# Mutating a minibinder against an ArsR family transcriptional regulator

The target was an ArsR family transcriptional regulator.

Target sequence: MEESTAESCCNVVHVETVALVREASLPEQEVTELAAVFAVLGDPTRIRILRALSVSEMCVCDLAAALQMTQSAVSHQLRLLRNLRIIKRRKSGRMNYYSLDDDHILNLFETGLHHVSHR

Starting binder: SDSDDFEDAFEELLEEEDDEGLVELFRENANNSEAFDFIAGQYGDDIFDALGDDSTSDADFEKSIKDFFKENPEEFLKVLRKFA

Here is the predicted structure of the unmutated complex.
């Protein structure tokens, strides 16, 4: 019986390449944490919030007006983003102001924008 | 508007530290969706910090604050006082 198939590229395992890939693998915890960050960023509403915060530090009421959302819905999104350290909060009296957590988050966002606008 | 009236009364009573007035205000506005939106928007993040709750769903966030505000204004004020 001839078991030949169209899948000829998998007849040989390239042992040295496989070993390099295994050596480069990430710890499971880092894989899980990075996946969570990208999962949160994979939401159009949260992308719009991050775009607004890339322009200026903002409070909830200004964000709600800018995005045409209720304040309670904005506040909930901000809490989700803050729990993952994507954004940070600054208190001034009873007011909360939000901004991107650091330059790494800004760079990640801008790199994504550059990629989708390329061509 | 009703939201502006609630906000003004809330901020005045809070600054005066008039807890009986605040509880009365909350009871008068238990079914006021605009008052709820202001409270959940301005203080929701702080409320969940004070409770130690990491709720993740929109329904859980808004429903939890709404039920707390409506059903137990005295306890709600105690939580509010932890950060305001």
């Amino acid at each position: 019986m001839e078991e030949s198939t169209a899948e000829s590229c998998c007849n040989v395992v390239h042992v040295e390449t496989v070993a390099l890939v295994r050596e480069a693998s990430l710890p499971e915890q880092e894989v899980t944490e990075l996946a969570a960050v990208f999962a949160v960023l994979g939401d159009p509403t949260r992308i719009r919030i991050l775009r607004a915060l890339s322009v200026s530090e903002m409070c909830v009421c200004d964000l709600a007006a800018a995005l045409q959302m209720t304040q309670s819905a904005v506040s909930h999104q901000l809490r989700l983003l803050r729990n993952l350290r994507i954004i940070k909060r600054r208190k001034s009296g009873r007011m909360n102001y939000y901004s991107l957590d650091d330059d790494h988050i800004l760079n990640l966002f801008e790199t994504g924008l550059h990629h989708v606008s390329h061509r | 508007s009703d939201s502006d009236d609630f906000e003004d009364a809330f901020e005045e009573l809070l600054e005066e530290e008039d807890d009986e007035g605040l509880v009365e205000l909350f009871r008068e506005n238990a079914n006021n969706s605009e008052a709820f939106d202001f409270i959940a928007g301005q203080y929701g993040d702080d409320i969940f910090d004070a409770l130690g709750d990491d709720s993740t769903s929109d329904a859980d966030f808004e429903k939890s604050i709404k039920d707390f505000f409506k059903e137990n204004p005295e306890e709600f004020l105690k939580v509010l006082r932890k950060f305001a």

All structures and binding outcomes here came from prediction, and none was measured.

## D54→H

Binder D54, in a loop, only grazed target R79 and N83. This variant was predicted to bind about as tightly as the reference, the starting design, and was not kept. Histidine remained just as peripheral, suggesting that the charge here mattered little.

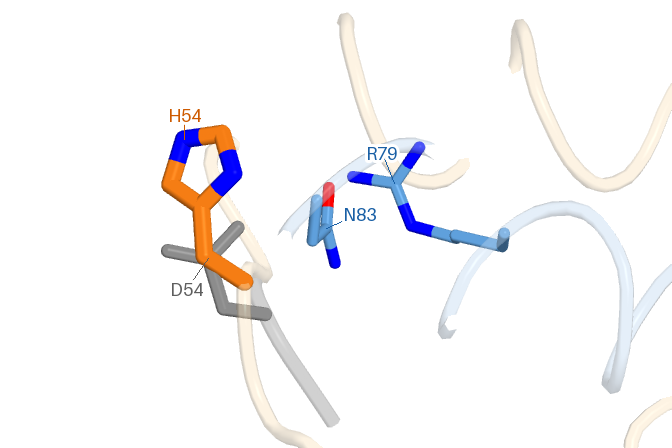
D54→H near target R79 and N83, with the old side chain gray, the new one orange and target residues blue. Each close-up shows one of several predicted models, with close polar atoms joined by dashes; some don't hold up in repeat predictions, and the text doesn't count them.

## D45→F and E62→I

Binder D45, in helix 3, formed salt bridges with target R79, R82 and R89 and a hydrogen bond with Y98. Binder E62, in helix 4, hydrogen-bonded to target S72. The pair sharply weakened predicted affinity. No reliable complex emerged, and either mutation could have been responsible.

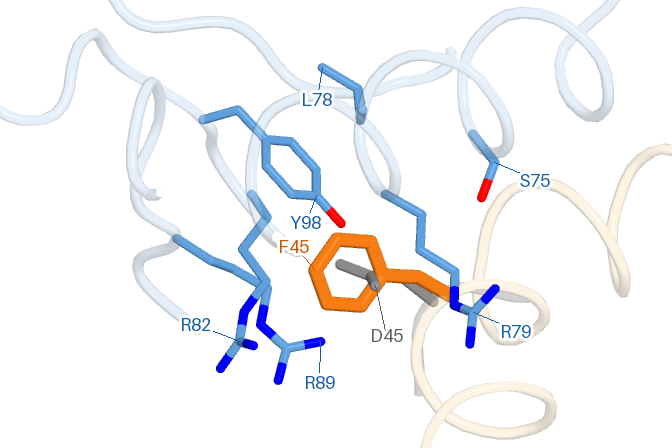
D45→F with target L78, R79, R82, R89 and Y98.

## T56→Y and F61→N

The binder's loop residue T56 brushed target H76 and L80, while its F61, in helix 4, lay against target S75 and H76. The variant was predicted to bind far worse. Its placement was uncertain. Losing the ring at 61 was a plausible cause, though the added tyrosine may have contributed.

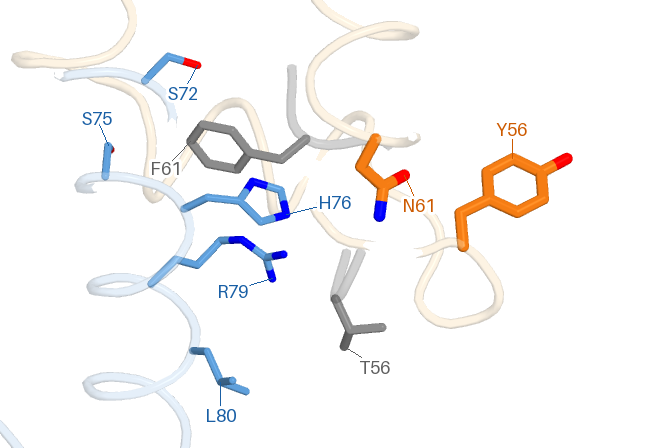
F61→N and T56→Y with target S75, H76, R79 and L80.

## S55→E and F61→L

Binder S55, in the same loop, skimmed target H76 and L80, and binder F61 rested on target S75 and H76. The modelled hold on the target became much weaker, with no dependable binding geometry. Leucine kept the hydrophobicity without the flat face, but its effect was inseparable from the glutamate's.

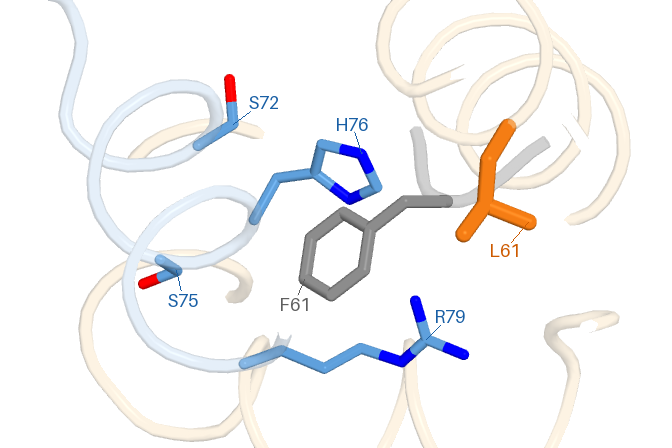
F61→L with target S72, S75, H76 and R79.

## E62→S

Binder E62 leaned on target S72 and hydrogen-bonded to it. The computed effect of the mutation was roughly neutral, and the reference stood. Serine made a backbone hydrogen bond to target S72, while neighboring contacts were both gained and lost. The long acidic side chain appeared dispensable in this setting.

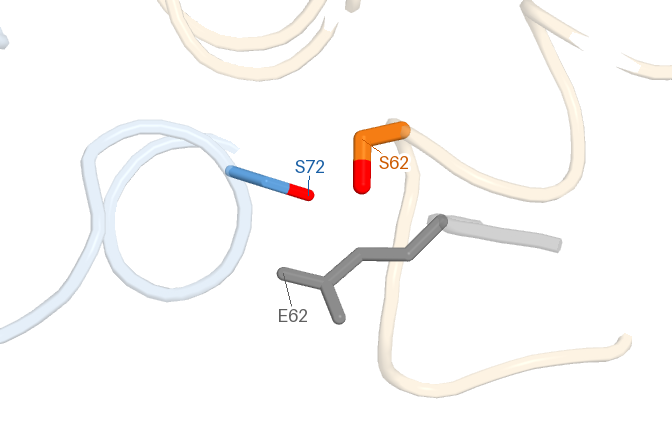
E62→S beside target S72, with the old binder superimposed on the new pose.

## L14→F

Binder L14, in helix 1, sat against R94 in a target loop. The mutation was predicted to be unfavorable for binding. Phenylalanine touched the same arginine, and binder Q42 and Y43 gained contacts, so the contacts left the decline unexplained.

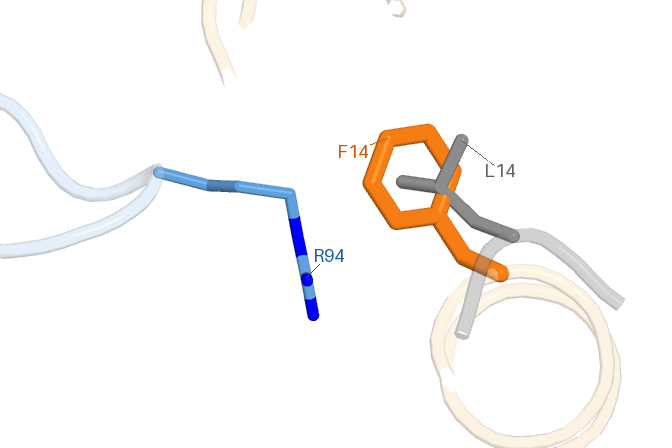
L14→F beside target R94.

## F61→V

The ring of binder F61 covered target S75 and H76. Taken alone, its replacement by valine was predicted to loosen binding greatly, and no trustworthy pose was found. This isolated position 61 as sensitive. A short, branched side chain probably could not reach across the surface the ring had covered.

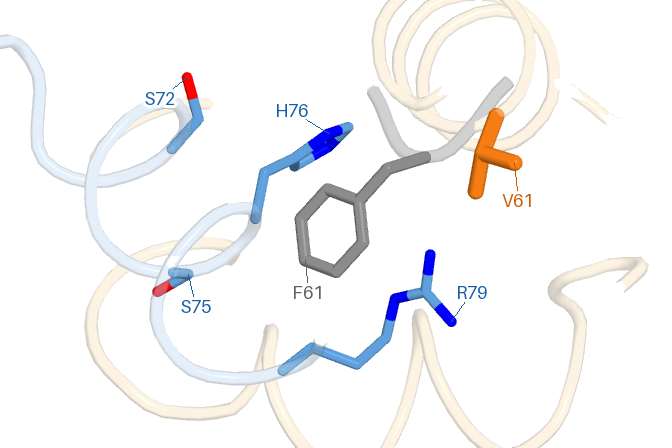
F61→V with target S72, S75, H76 and R79.

## G44→L and D46→W

In helix 3, binder G44 lay just within reach of target S75. Binder D46 paired with target R89 and K91 and hydrogen-bonded to N96. Together the mutations greatly weakened predicted affinity and left the complex unresolved. Crowding and lost charge pairing were both possible causes.

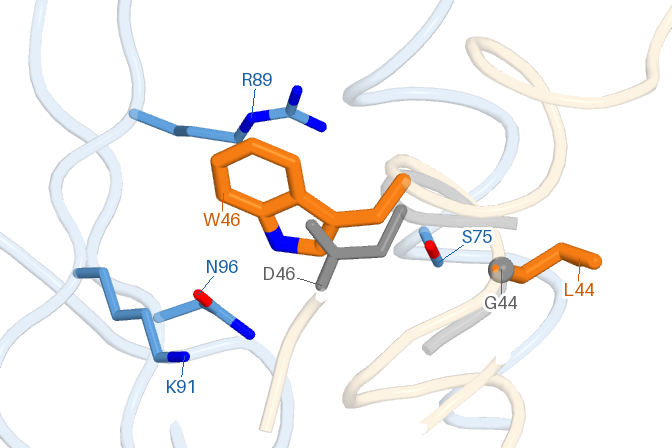
D46→W and G44→L with target S75, R89, K91 and N96.

## E15→D and D46→G

Binder E15, in helix 1, had slight contact with target R94, while binder D46 engaged target R89, K91 and N96. The variant was predicted to bind worse. D15 gained a salt bridge to target R94, but G46 merely brushed target R89. The lost polar contacts, or glycine's poor helix propensity, may have outweighed the gain.

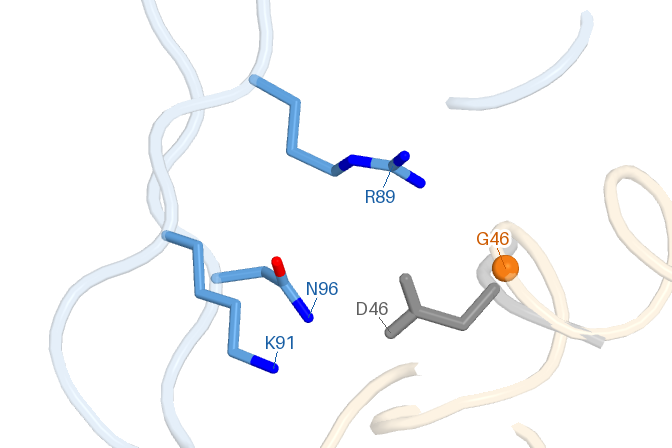
D46→G with target R89, K91 and N96.

## A40→I and D49→E

In helix 3, binder A40 nestled against target S72, its backbone hydrogen-bonded to S75. Binder D49 bridged target R79, R82 and R89. The computed hold was far weaker, and no convincing pose remained. Both side chains had grown, and either might have upset a close fit.

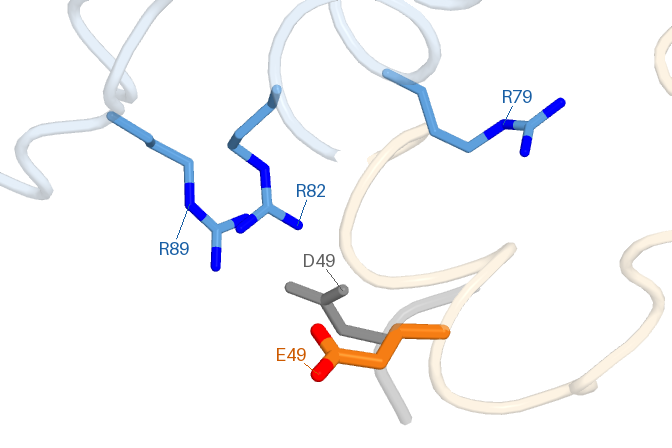
D49→E with target R79, R82 and R89.

## D37→S

Binder D37, in helix 3, contacted target T70 and Q71 and hydrogen-bonded to S72 and to the backbone of Q71 and S72. The predicted effect of serine was detrimental. Only the bond to the target's S72 backbone survived at this position. Aspartate probably suited the site because a carboxylate can accept several hydrogen bonds from the exposed amides at the start of a helix.

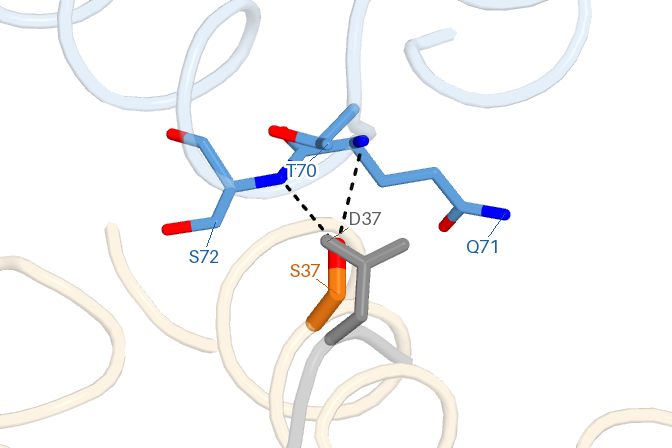
D37→S with target T70, Q71 and S72.

## A40→Q and F48→V

Binder A40 fitted against target S72, and binder F48, also in helix 3, lay on target R79. The pair was predicted to be strongly unfavorable, giving no credible complex. Glutamine may have crowded the serine, or valine may have left the arginine uncovered.

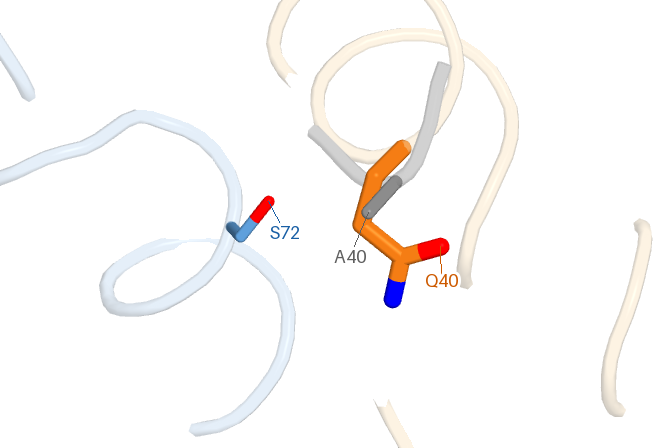
A40→Q beside target S72.

## E11→F and F61→Y

Binder E11, in helix 1, scarcely met target R94, and binder F61 packed against target S75 and H76. The variant was predicted to bind more tightly and became the reference. F11 settled on target R94, while binder L14 lost that contact. Y61 preserved the ring's packing and added a hydrogen bond to target S75. Either mutation, or both, could have supplied the gain.

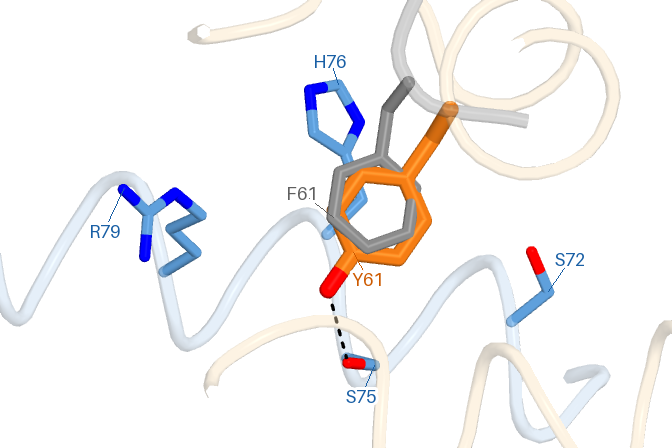
F61→Y with target S72, S75, H76 and R79.

## E62→T

In the new reference, binder E62 only grazed target S72. Threonine markedly weakened predicted affinity. It touched that serine just as lightly, but binder S55 and D58 lost contacts with target H76 and A73, while binder T56 gained a backbone bond to target H76. Since serine had been tolerated earlier, threonine's β-branch may have disturbed helix 4 and the preceding loop, although the reference also differed.

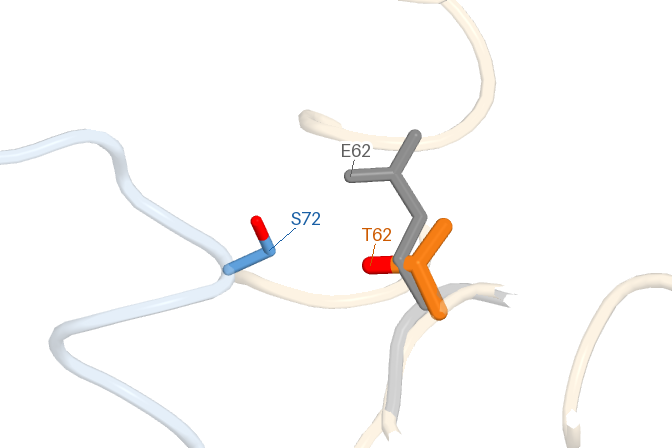
E62→T beside target S72.

## Q42→H and T56→A

Binder Q42, in helix 3, lightly touched target C61, Q71, M95 and N96, and binder T56 brushed target H76. The variant was predicted to bind worse. H42 gained contacts with target M95 and the R94 backbone, but A56 made no lasting contact, and binder S55 and D58 again lost contacts. A shifted loop may have cost more than the histidine added.

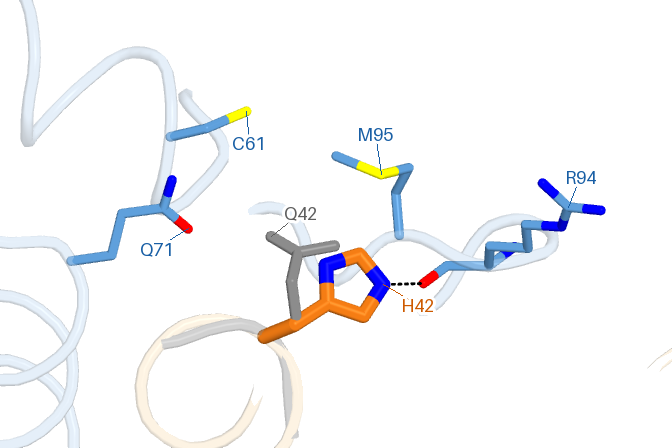
Q42→H with target C61, Q71, R94 and M95.

## D49→E

Binder D49 formed salt bridges with target R79, R82 and R89. With this mutation alone, the modelled hold was much weaker. Glutamate kept only the bridge to target R82, and binder F48 and D54 lost bonds to target R79. The charge was unchanged, so the extra methylene probably misplaced the carboxylate among the arginines.

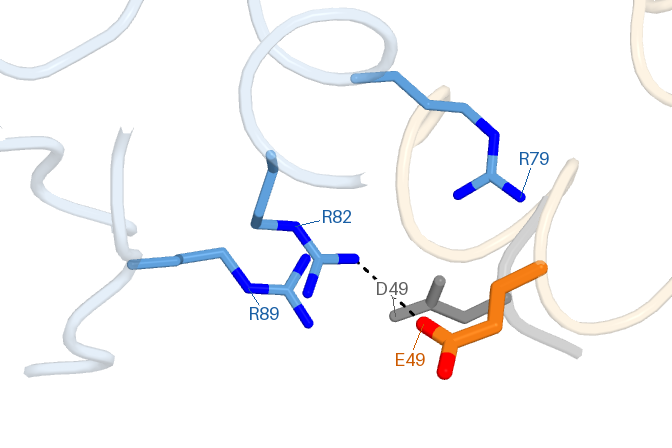
D49→E with target R79, R82 and R89.

## D45→M

Binder D45 paired with the same three target arginines and hydrogen-bonded to target Y98. The predicted effect of methionine was favorable, and the variant became the reference. M45 packed against target L78, R79, R82 and Y98. Binder D58 and Y61 gained packing, although binder D46 lost its bonds to target K91 and N96. Arginine has a nonpolar stem, and flexible methionine probably fitted among these stems while binder D49 still supplied charge. The earlier phenylalanine may have been too rigid, but it was never tried without E62→I.

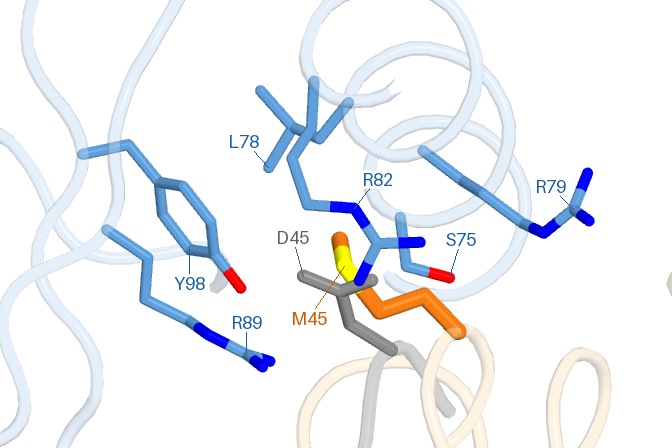
D45→M with target L78, R79, R82, R89 and Y98.

## What the target wants

The best design carried E11→F, D45→M and F61→Y. It had a confidently modelled interface and was predicted to bind far better than the start.

Final binder: SDSDDFEDAFFELLEEEDDEGLVELFRENANNSEAFDFIAGQYGMDIFDALGDDSTSDADYEKSIKDFFKENPEEFLKVLRKFA

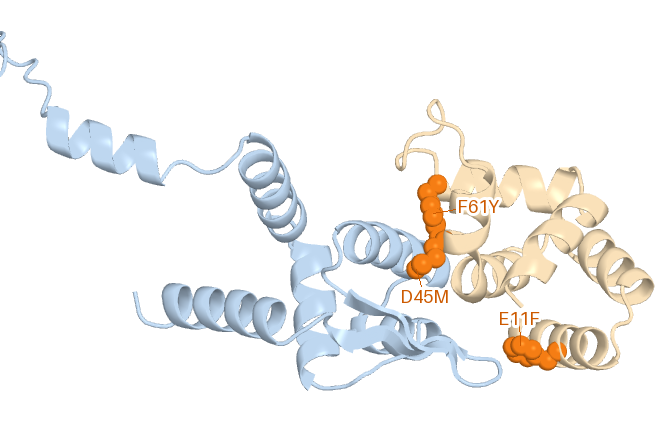
The final complex, with the target pale blue, the binder pale orange and the side chains that differ from the start as orange spheres.

The predictions favored a binder whose helices 3 and 4 met the target helix running from Q71 to R82. Two binder aspartates appeared important: D37 at the start of that helix and D49 among the target's arginines. Between them, binder position 45 favored methionine over aspartate, and position 61 favored an aromatic ring against target S75 and H76.

Evidence from paired mutations was weaker. It was consistent with a small binder residue at 40, an acid at 46 facing target R89, and aromatic rings at 48 and 11 against target R79 and R94.

The predictions argued against shortening binder D37, lengthening D49, removing the ring at 61, or placing phenylalanine at 14 or threonine at 62. Around this basic surface, they favored well-placed carboxylates combined with close nonpolar packing over acidic residues at every contact.